# Side-chain replacements in a minibinder for PerR

The target is the bacterial transcriptional regulator PerR: MTKKPDVDEVELARQILRAVGLRSTPARIAVLSALRKATKPQTHAELSDLLVPQGFDKATVFRNLTDLTDAELVSRTELGDHVWRFEIRDPEHDRSSHPHFVCVECGIVSCLEGISVPDEKVRKSHNISRVTEILVKGHCTVCEPSAGR

The starting design is a minibinder of 79 residues: SYRRMTLQELLDEIDRVRDRFFAARAAGASPGELRAIVLEIRRIVEEAMVKYRDDPLKMEYAKFLANMAGERLAELERQ

Structure prediction before any mutation:
């Protein structure tokens, strides 16, 4: 799957780009498609490691990350390690921050399910107009095994 | 002239000048000709850094391009 071009995936990426008024260049399709296939947020370095062997230039990958972020197709997050990560913006979860967990020991990053922004009453009592990001920092079970109970 | 350009115009100009570098290299341009193009990229990037200081993602892109230009100049100097 990850080794072969997928005609349906290329066409879907082209449709997404058309909907926001961006030209469908091969590099932009490749970056968008790579992010759509990813299971966790990706750094520029990780995307370049994937795409440069396919003939794409590192600077072009980075430029497309900025363009896709500007078009609100991609979310950029800084997860406390001063390295930006990029992931597909999910329209169904766009009104709520997409929560992430970061292990402070090994740096593993994952998307958290089941956590949502505080409701309106809680936000008002804390002078919060809008939540843009939820980040949970801690230790993963590999770095700090629990007691198992 | 770059001082009067908008942010988007500077990004687009960087792309155009980078394309010129690749075309010139493919055509066998001399190290001196290639060096002149890389120096032009660096000038545009420096102007972009002035305009990007309140946009951390664009600033990081500009820093990445500046580093690439420096590495390319060093490579061309060895030729």
């Amino acid at each position: 799957m990850t080794k072969k071009p997928d005609v349906d995936e290329v066409e879907l990426a082209r449709q997404i780009l058309r909907a926001v008024g961006l030209r469908s260049t091969p590099a932009r399709i490749a970056v968008l498609s790579a992010l759509r296939k990813a299971t966790k947020p990706q750094t520029h370095a990780e995307l370049s490691d994937l795409l440069v062997p396919q003939g794409f230039d590192k600077a072009t990958v980075f430029r497309n990350l900025t363009d896709l972020t500007d078009a609100e197709l991609v979310s950029r997050t800084e997860l406390g390690d001063h390295v930006w990560r990029f992931e597909i913006r999910d329209p169904e979860h766009d009104r709520s921050s997409h929560p992430h967990f970061v292990c402070v020991e090994c740096g593993i990053v994952s998307c958290l399910e089941g956590i949502s922004v505080p409701d309106e009453k809680v936000r008002k009592s804390h002078n919060i107009s809008r939540v843009t990001e939820i980040l949970v920092k801690g230790h993963c079970t590999v770095c700090e095994p629990s007691a198992g109970r | 002239s770059y001082r009067r350009m908008t942010l988007q115009e500077l990004l687009d100009e960087i792309d155009r000048v980078r394309d010129r570098f690749f075309a010139a290299r493919a055509a066998g341009a001399s190290p001196g000709e290639l060096r002149a193009i890389v120096l032009e990229i660096r000038r545009i990037v420096e102007e972009a850094m002035v305009k990007y200081r309140d946009d951390p993602l664009k600033m990081e892109y500009a820093k990445f391009l500046a580093n690439m230009a420096g590495e390319r100049l060093a490579e061309l100097e060895r030729q």

The site on PerR combines helical residues, including F62, R63, T66 and D70, with R76 and F86 on strands and D57 and W84 in loops. The binder faces it with helices 1 and 3. All structures and binding effects here are computed, so experiments might show something different.

Each trial alters the baseline, meaning the best design so far, and is compared with it.

## Trial 1: M68E

For binding to PerR, is M68E an upgrade or a downgrade? A large upgrade is predicted. On binder helix 3, M68 rests against target A59. The glutamate gives up that contact and sits near target D57, another negative charge. Like charges ordinarily repel, so the contacts do not explain the gain. M68E enters the baseline.

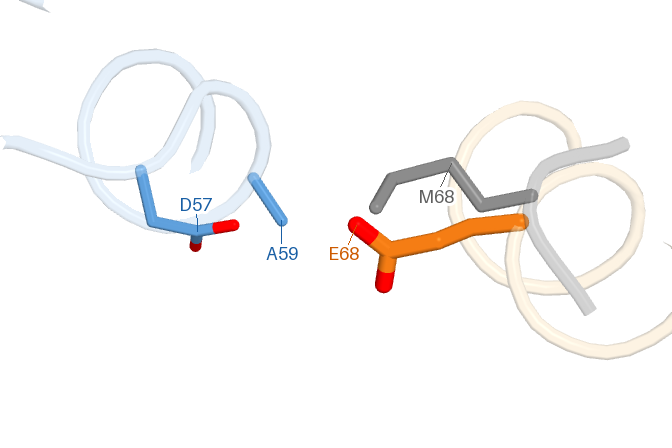
M68E near target D57 and A59, with the old side chain in gray, the new one in orange and target residues in blue. These views use one predicted model apiece and draw its polar contacts as dashes; the description keeps to bonds found in a majority of the models.

## Trial 2: L11R and R18K

Is the variant with L11R and R18K worth pursuing? No, it is predicted to bind far worse. On binder helix 1, the L11 backbone hydrogen-bonds to target R63, and R18 forms a salt bridge with target D57. The variant cannot be placed reliably on PerR. An added arginine may repel R63, and the shorter lysine may reach D57 poorly, but their effects cannot be separated here. Neither replacement is kept.

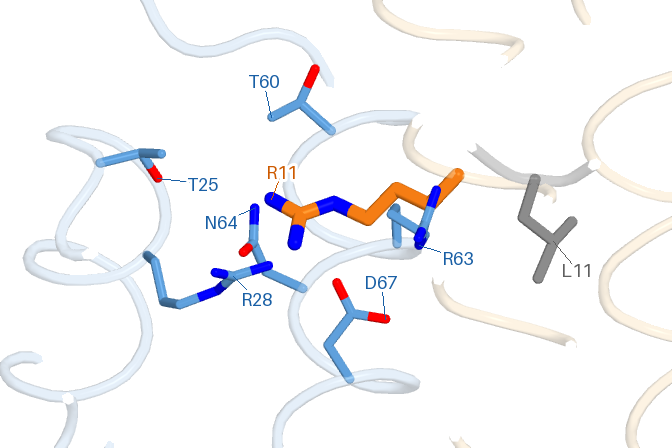
L11R, overlaid on the baseline pose, with target residues including R28, R63 and D67.

## Trial 3: F22D

If F22D is made, does binding suffer? Yes, predicted binding suffers greatly. F22, on binder helix 1, only grazes target D57, and the aspartate makes no lasting contact with PerR. So faint a contact hardly accounts for the loss. Possibly a negative charge is unwelcome near D57, or the ring supports the binder's own fold. The baseline keeps F22.

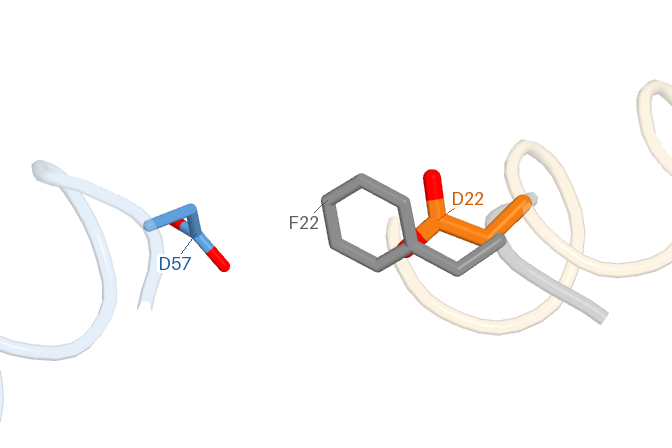
F22D beside target D57.

## Trial 4: E60D

Is E60D an upgrade or a downgrade for binding? An upgrade, by prediction. On binder helix 3, E60 lies against target W84. Aspartate keeps that contact and adds a hydrogen bond to the same tryptophan. Being one methylene shorter, it probably holds its carboxylate in a better place for the indole NH. E60D joins M68E in the baseline.

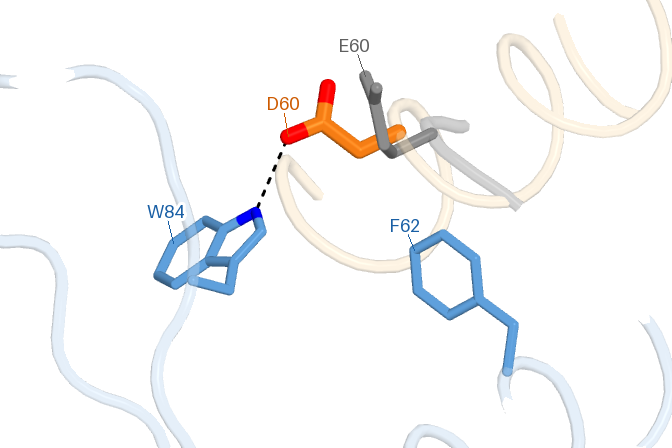
E60D with target F62 and W84.

## Trial 5: K58R

Does K58R merit pursuing for binding? No, its modelled binding is much weaker. Binder K58, on helix 3, forms a salt bridge with target D70. Arginine preserves the bridge and touches target T66, while binder Y61 loses its own contact with T66. The broader guanidinium group may disturb the neighboring fit despite carrying the same charge. The lysine stays.

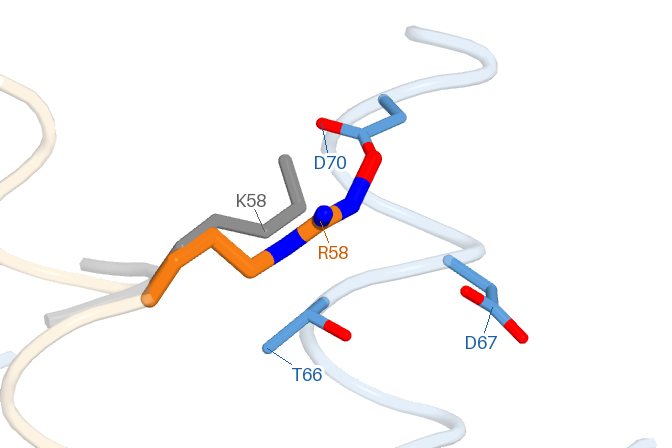
K58R with target T66, D67 and D70.

## Trial 6: L7G and D54S

If L7G and D54S are made together, does binding suffer? No, it is predicted to improve. Binder position 7 lies in helix 1 and position 54 in a loop, and neither has a persistent contact with PerR before or after. The contacts leave the gain unexplained, and neither replacement can be credited alone. Both pass into the baseline, alongside E60D and M68E.

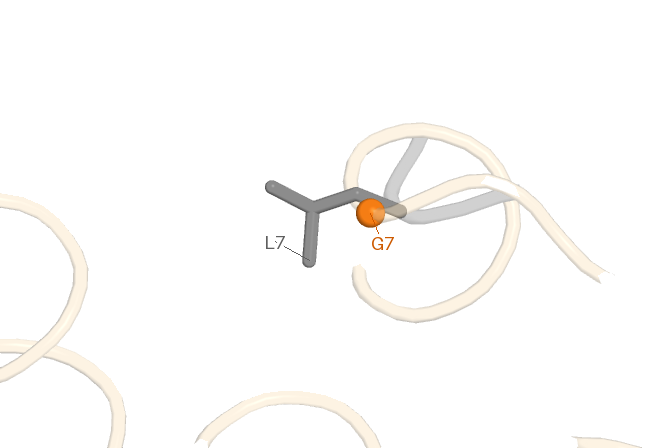
L7G, with no target residue near enough to be drawn.

## Trial 7: K58L

Is the K58L variant an upgrade or a downgrade? A large downgrade in computed binding. In the baseline, binder K58 lies along target T66 and pairs with target D70. With leucine, no dependable binding arrangement emerges. A neutral, branched side chain cannot form the salt bridge, which is a likely reason for the loss. The baseline is unchanged.

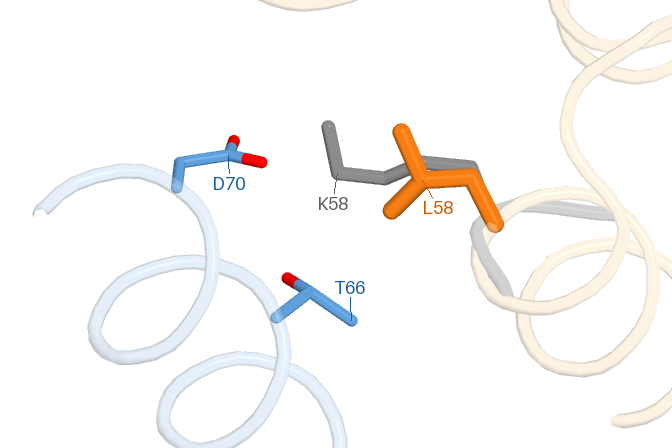
K58L, superimposed on the baseline pose, with target T66 and D70.

## Trial 8: L57I

Is L57I worth pursuing? No, it is expected to bind worse. From binder helix 3, L57 nestles among target T66, T69, W84 and F86. Isoleucine keeps T66 and F86 and reaches target R76, but loses T69 and W84. Binder Y61 also parts from target T66. The two side chains are isomers, so branching nearer the backbone seems to suit this patch less well. L57 remains.

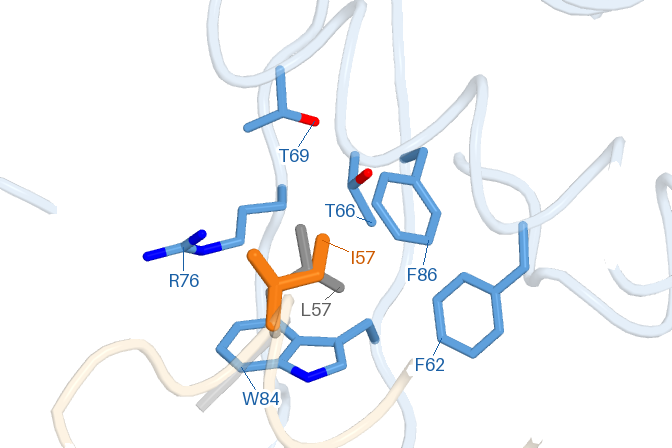
L57I among target F62, T66, T69, R76, W84 and F86.

## Trial 9: F64L

Does binding suffer with F64L? No, it is predicted to hold about steady. On binder helix 3, F64 touches target H44, K58, A59 and F62, whereas leucine reaches only A59 and F62. Elsewhere, binder L57 gains contact with target F62 and binder Y61 loses target T66. Covering A59 and F62 may be enough here, or the shifts may offset each other. With no clear gain, the baseline retains F64.

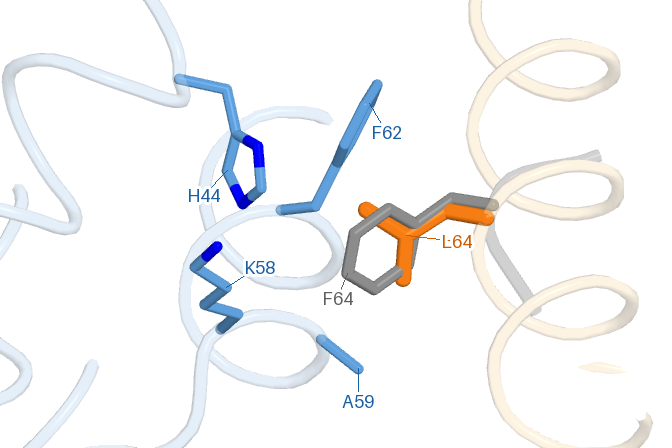
F64L with target H44, K58, A59 and F62.

## Trial 10: E68M

For binding, is E68M an upgrade or a downgrade? A predicted downgrade. Restoring the binder's methionine removes the negative charge near target D57 and brings back a faint contact with target A59, while binder L57 picks up target R76. The result agrees with the first trial, and again the contacts offer no reason for it. E68 stays.

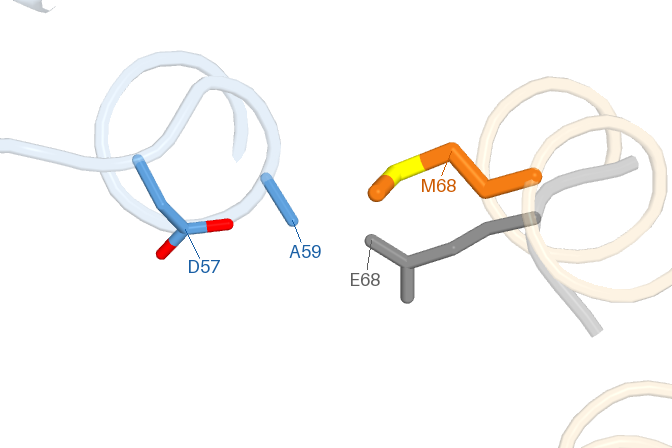
E68M near target D57 and A59.

## Trial 11: K58R and Y61W

Is the combination of K58R and Y61W worth pursuing? No, computed binding is far worse. Binder R58 keeps the lysine's contacts with target T66 and D70, adding a hydrogen bond to T66 and a salt bridge with target D67. However, it lies near the positive target R63, and binder D55 now sits near the negative target D70.

Also on helix 3, binder W61 keeps the tyrosine's contacts with target F62 and R63 and hydrogen-bonds to the backbone of target A59, but loses T66. Repulsion and altered fit may outweigh the new bonds. Since K58R alone is already very costly, the effect of Y61W is unclear. Neither is carried forward.

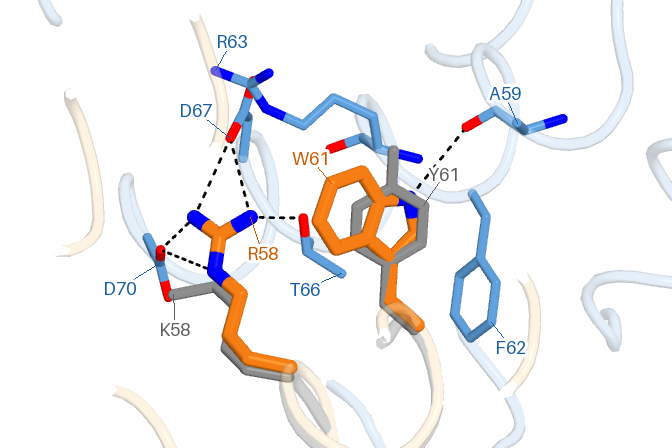
Y61W and K58R with target A59, F62, R63, T66, D67 and D70.

## Trial 12: R18Y

If R18Y is made, does binding suffer? Yes, severely, according to the prediction. Binder R18 pairs with target D57, and the tyrosine variant has no well-defined position on PerR. Tyrosine can donate a hydrogen bond but has no positive charge, so loss of the salt bridge is a plausible cause. R18 is retained.

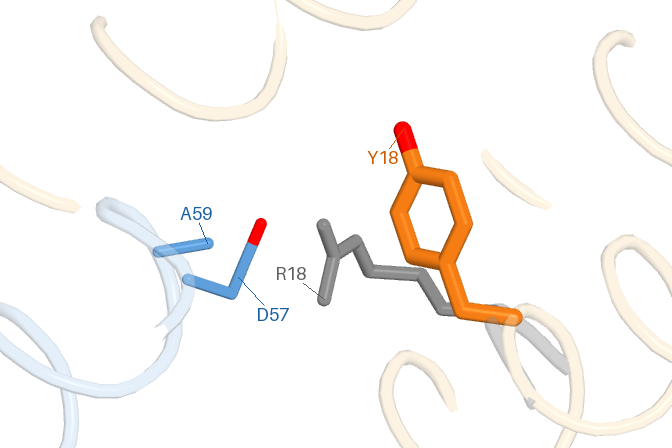
R18Y, overlaid on the baseline pose, with target D57 and A59.

## Trial 13: L11D and K58Y

Do L11D and K58Y together make an upgrade or a downgrade? A large downgrade in modelled binding. Binder L11 leans on target R63 and hydrogen-bonds to it through the backbone, while binder K58 engages target T66 and D70. The variant's placement is too uncertain to assign contacts. Aspartate removes nonpolar surface beside R63, and tyrosine removes the charge that pairs with D70. Either or both may be responsible, and the baseline takes neither.

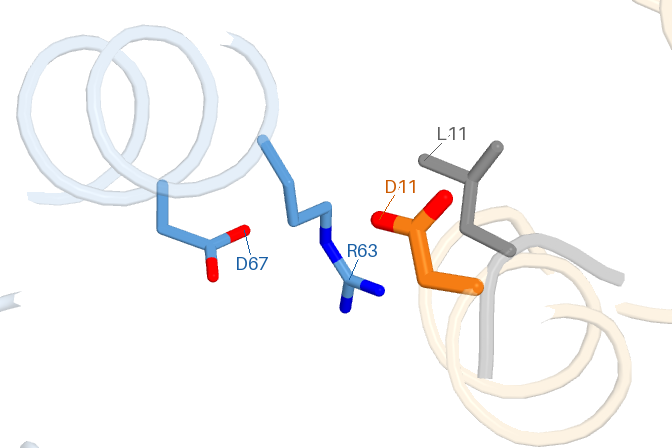
L11D, superimposed on the baseline pose, with target R63 and D67.

## Trial 14: Y61E

Is Y61E worth taking further? No, it is predicted to bind much more weakly. The ring of binder Y61 spreads across target F62, R63 and T66. Glutamate could in principle pair with R63, yet the variant yields no trustworthy complex. This suggests that the spot needs a broad aromatic surface more than an opposite charge. Y61 stays.

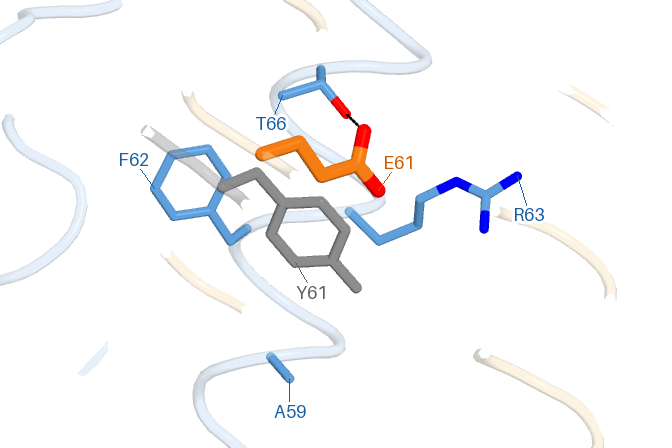
Y61E with target A59, F62, R63 and T66.

## Trial 15: R18W

Does binding suffer if R18W is made? Yes, predicted binding falls sharply. Tryptophan cannot reproduce the salt bridge from binder R18 to target D57, and how the variant sits on PerR is unresolved. As with tyrosine, aromatic bulk appears to be no substitute for arginine's charge and reach. The baseline stands.

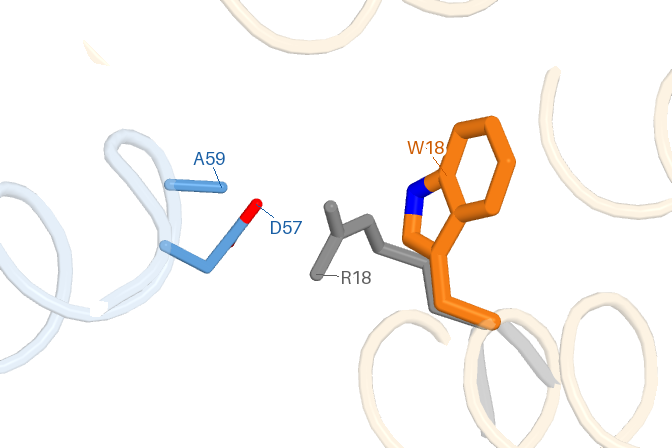
R18W, placed on the baseline pose, with target D57 and A59.

## Trial 16: D60M

Is D60M an upgrade or a downgrade? A downgrade in expected binding. Binder D60 touches target W84 and hydrogen-bonds to it. Methionine contacts both W84 and target F62 but lacks that bond. Glutamate also lacks it and also trails aspartate, which suggests that the bond matters more here than extra nonpolar contact. D60 is kept.

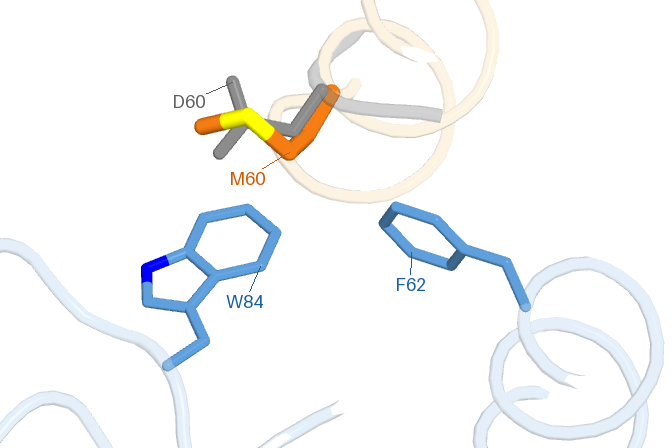
D60M with target F62 and W84.

## The resulting design

The best design overall carries L7G, D54S, E60D and M68E: SYRRMTGQELLDEIDRVRDRFFAARAAGASPGELRAIVLEIRRIVEEAMVKYRSDPLKMDYAKFLANEAGERLAELERQ

It is predicted to bind far better than the starting design, and its interface is modelled with confidence.

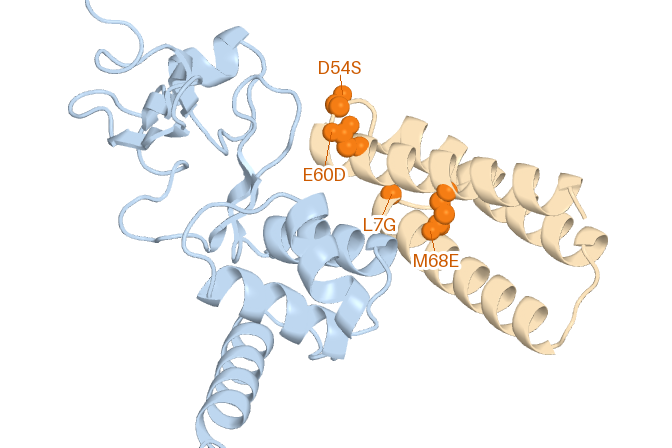
The whole final complex, with PerR in pale blue, the binder in pale orange and the side chains that differ from the start as orange spheres.

## What PerR wants from a binder

On binder helix 1, the predictions favor arginine at position 18, paired with target D57, over tyrosine or tryptophan. They also favor phenylalanine over aspartate at position 22. Binder L11, D12 and D15 gather around target R63, the acidic residues through salt bridges, although no trial isolates their contributions.

On binder helix 3, the predictions favor leucine at 57 for the patch around target W84 and F86, and lysine at 58 for target D70. Position 60 does best with a short hydrogen-bond acceptor, aspartate, facing target W84, and position 61 with tyrosine across target F62, R63 and T66. Position 64 accepts phenylalanine or leucine over target A59 and F62. Glutamate at 68 and the pairing of G7 with S54 are also favored in the binder, for reasons the contacts do not reveal.

The predictions argue against removing the salt bridges to target D57 and D70, or trading the binder's rings at 22 and 61 for acids. They also call for care with seemingly conservative replacements: K58R keeps the charge and L57I keeps the size, yet both weaken predicted binding.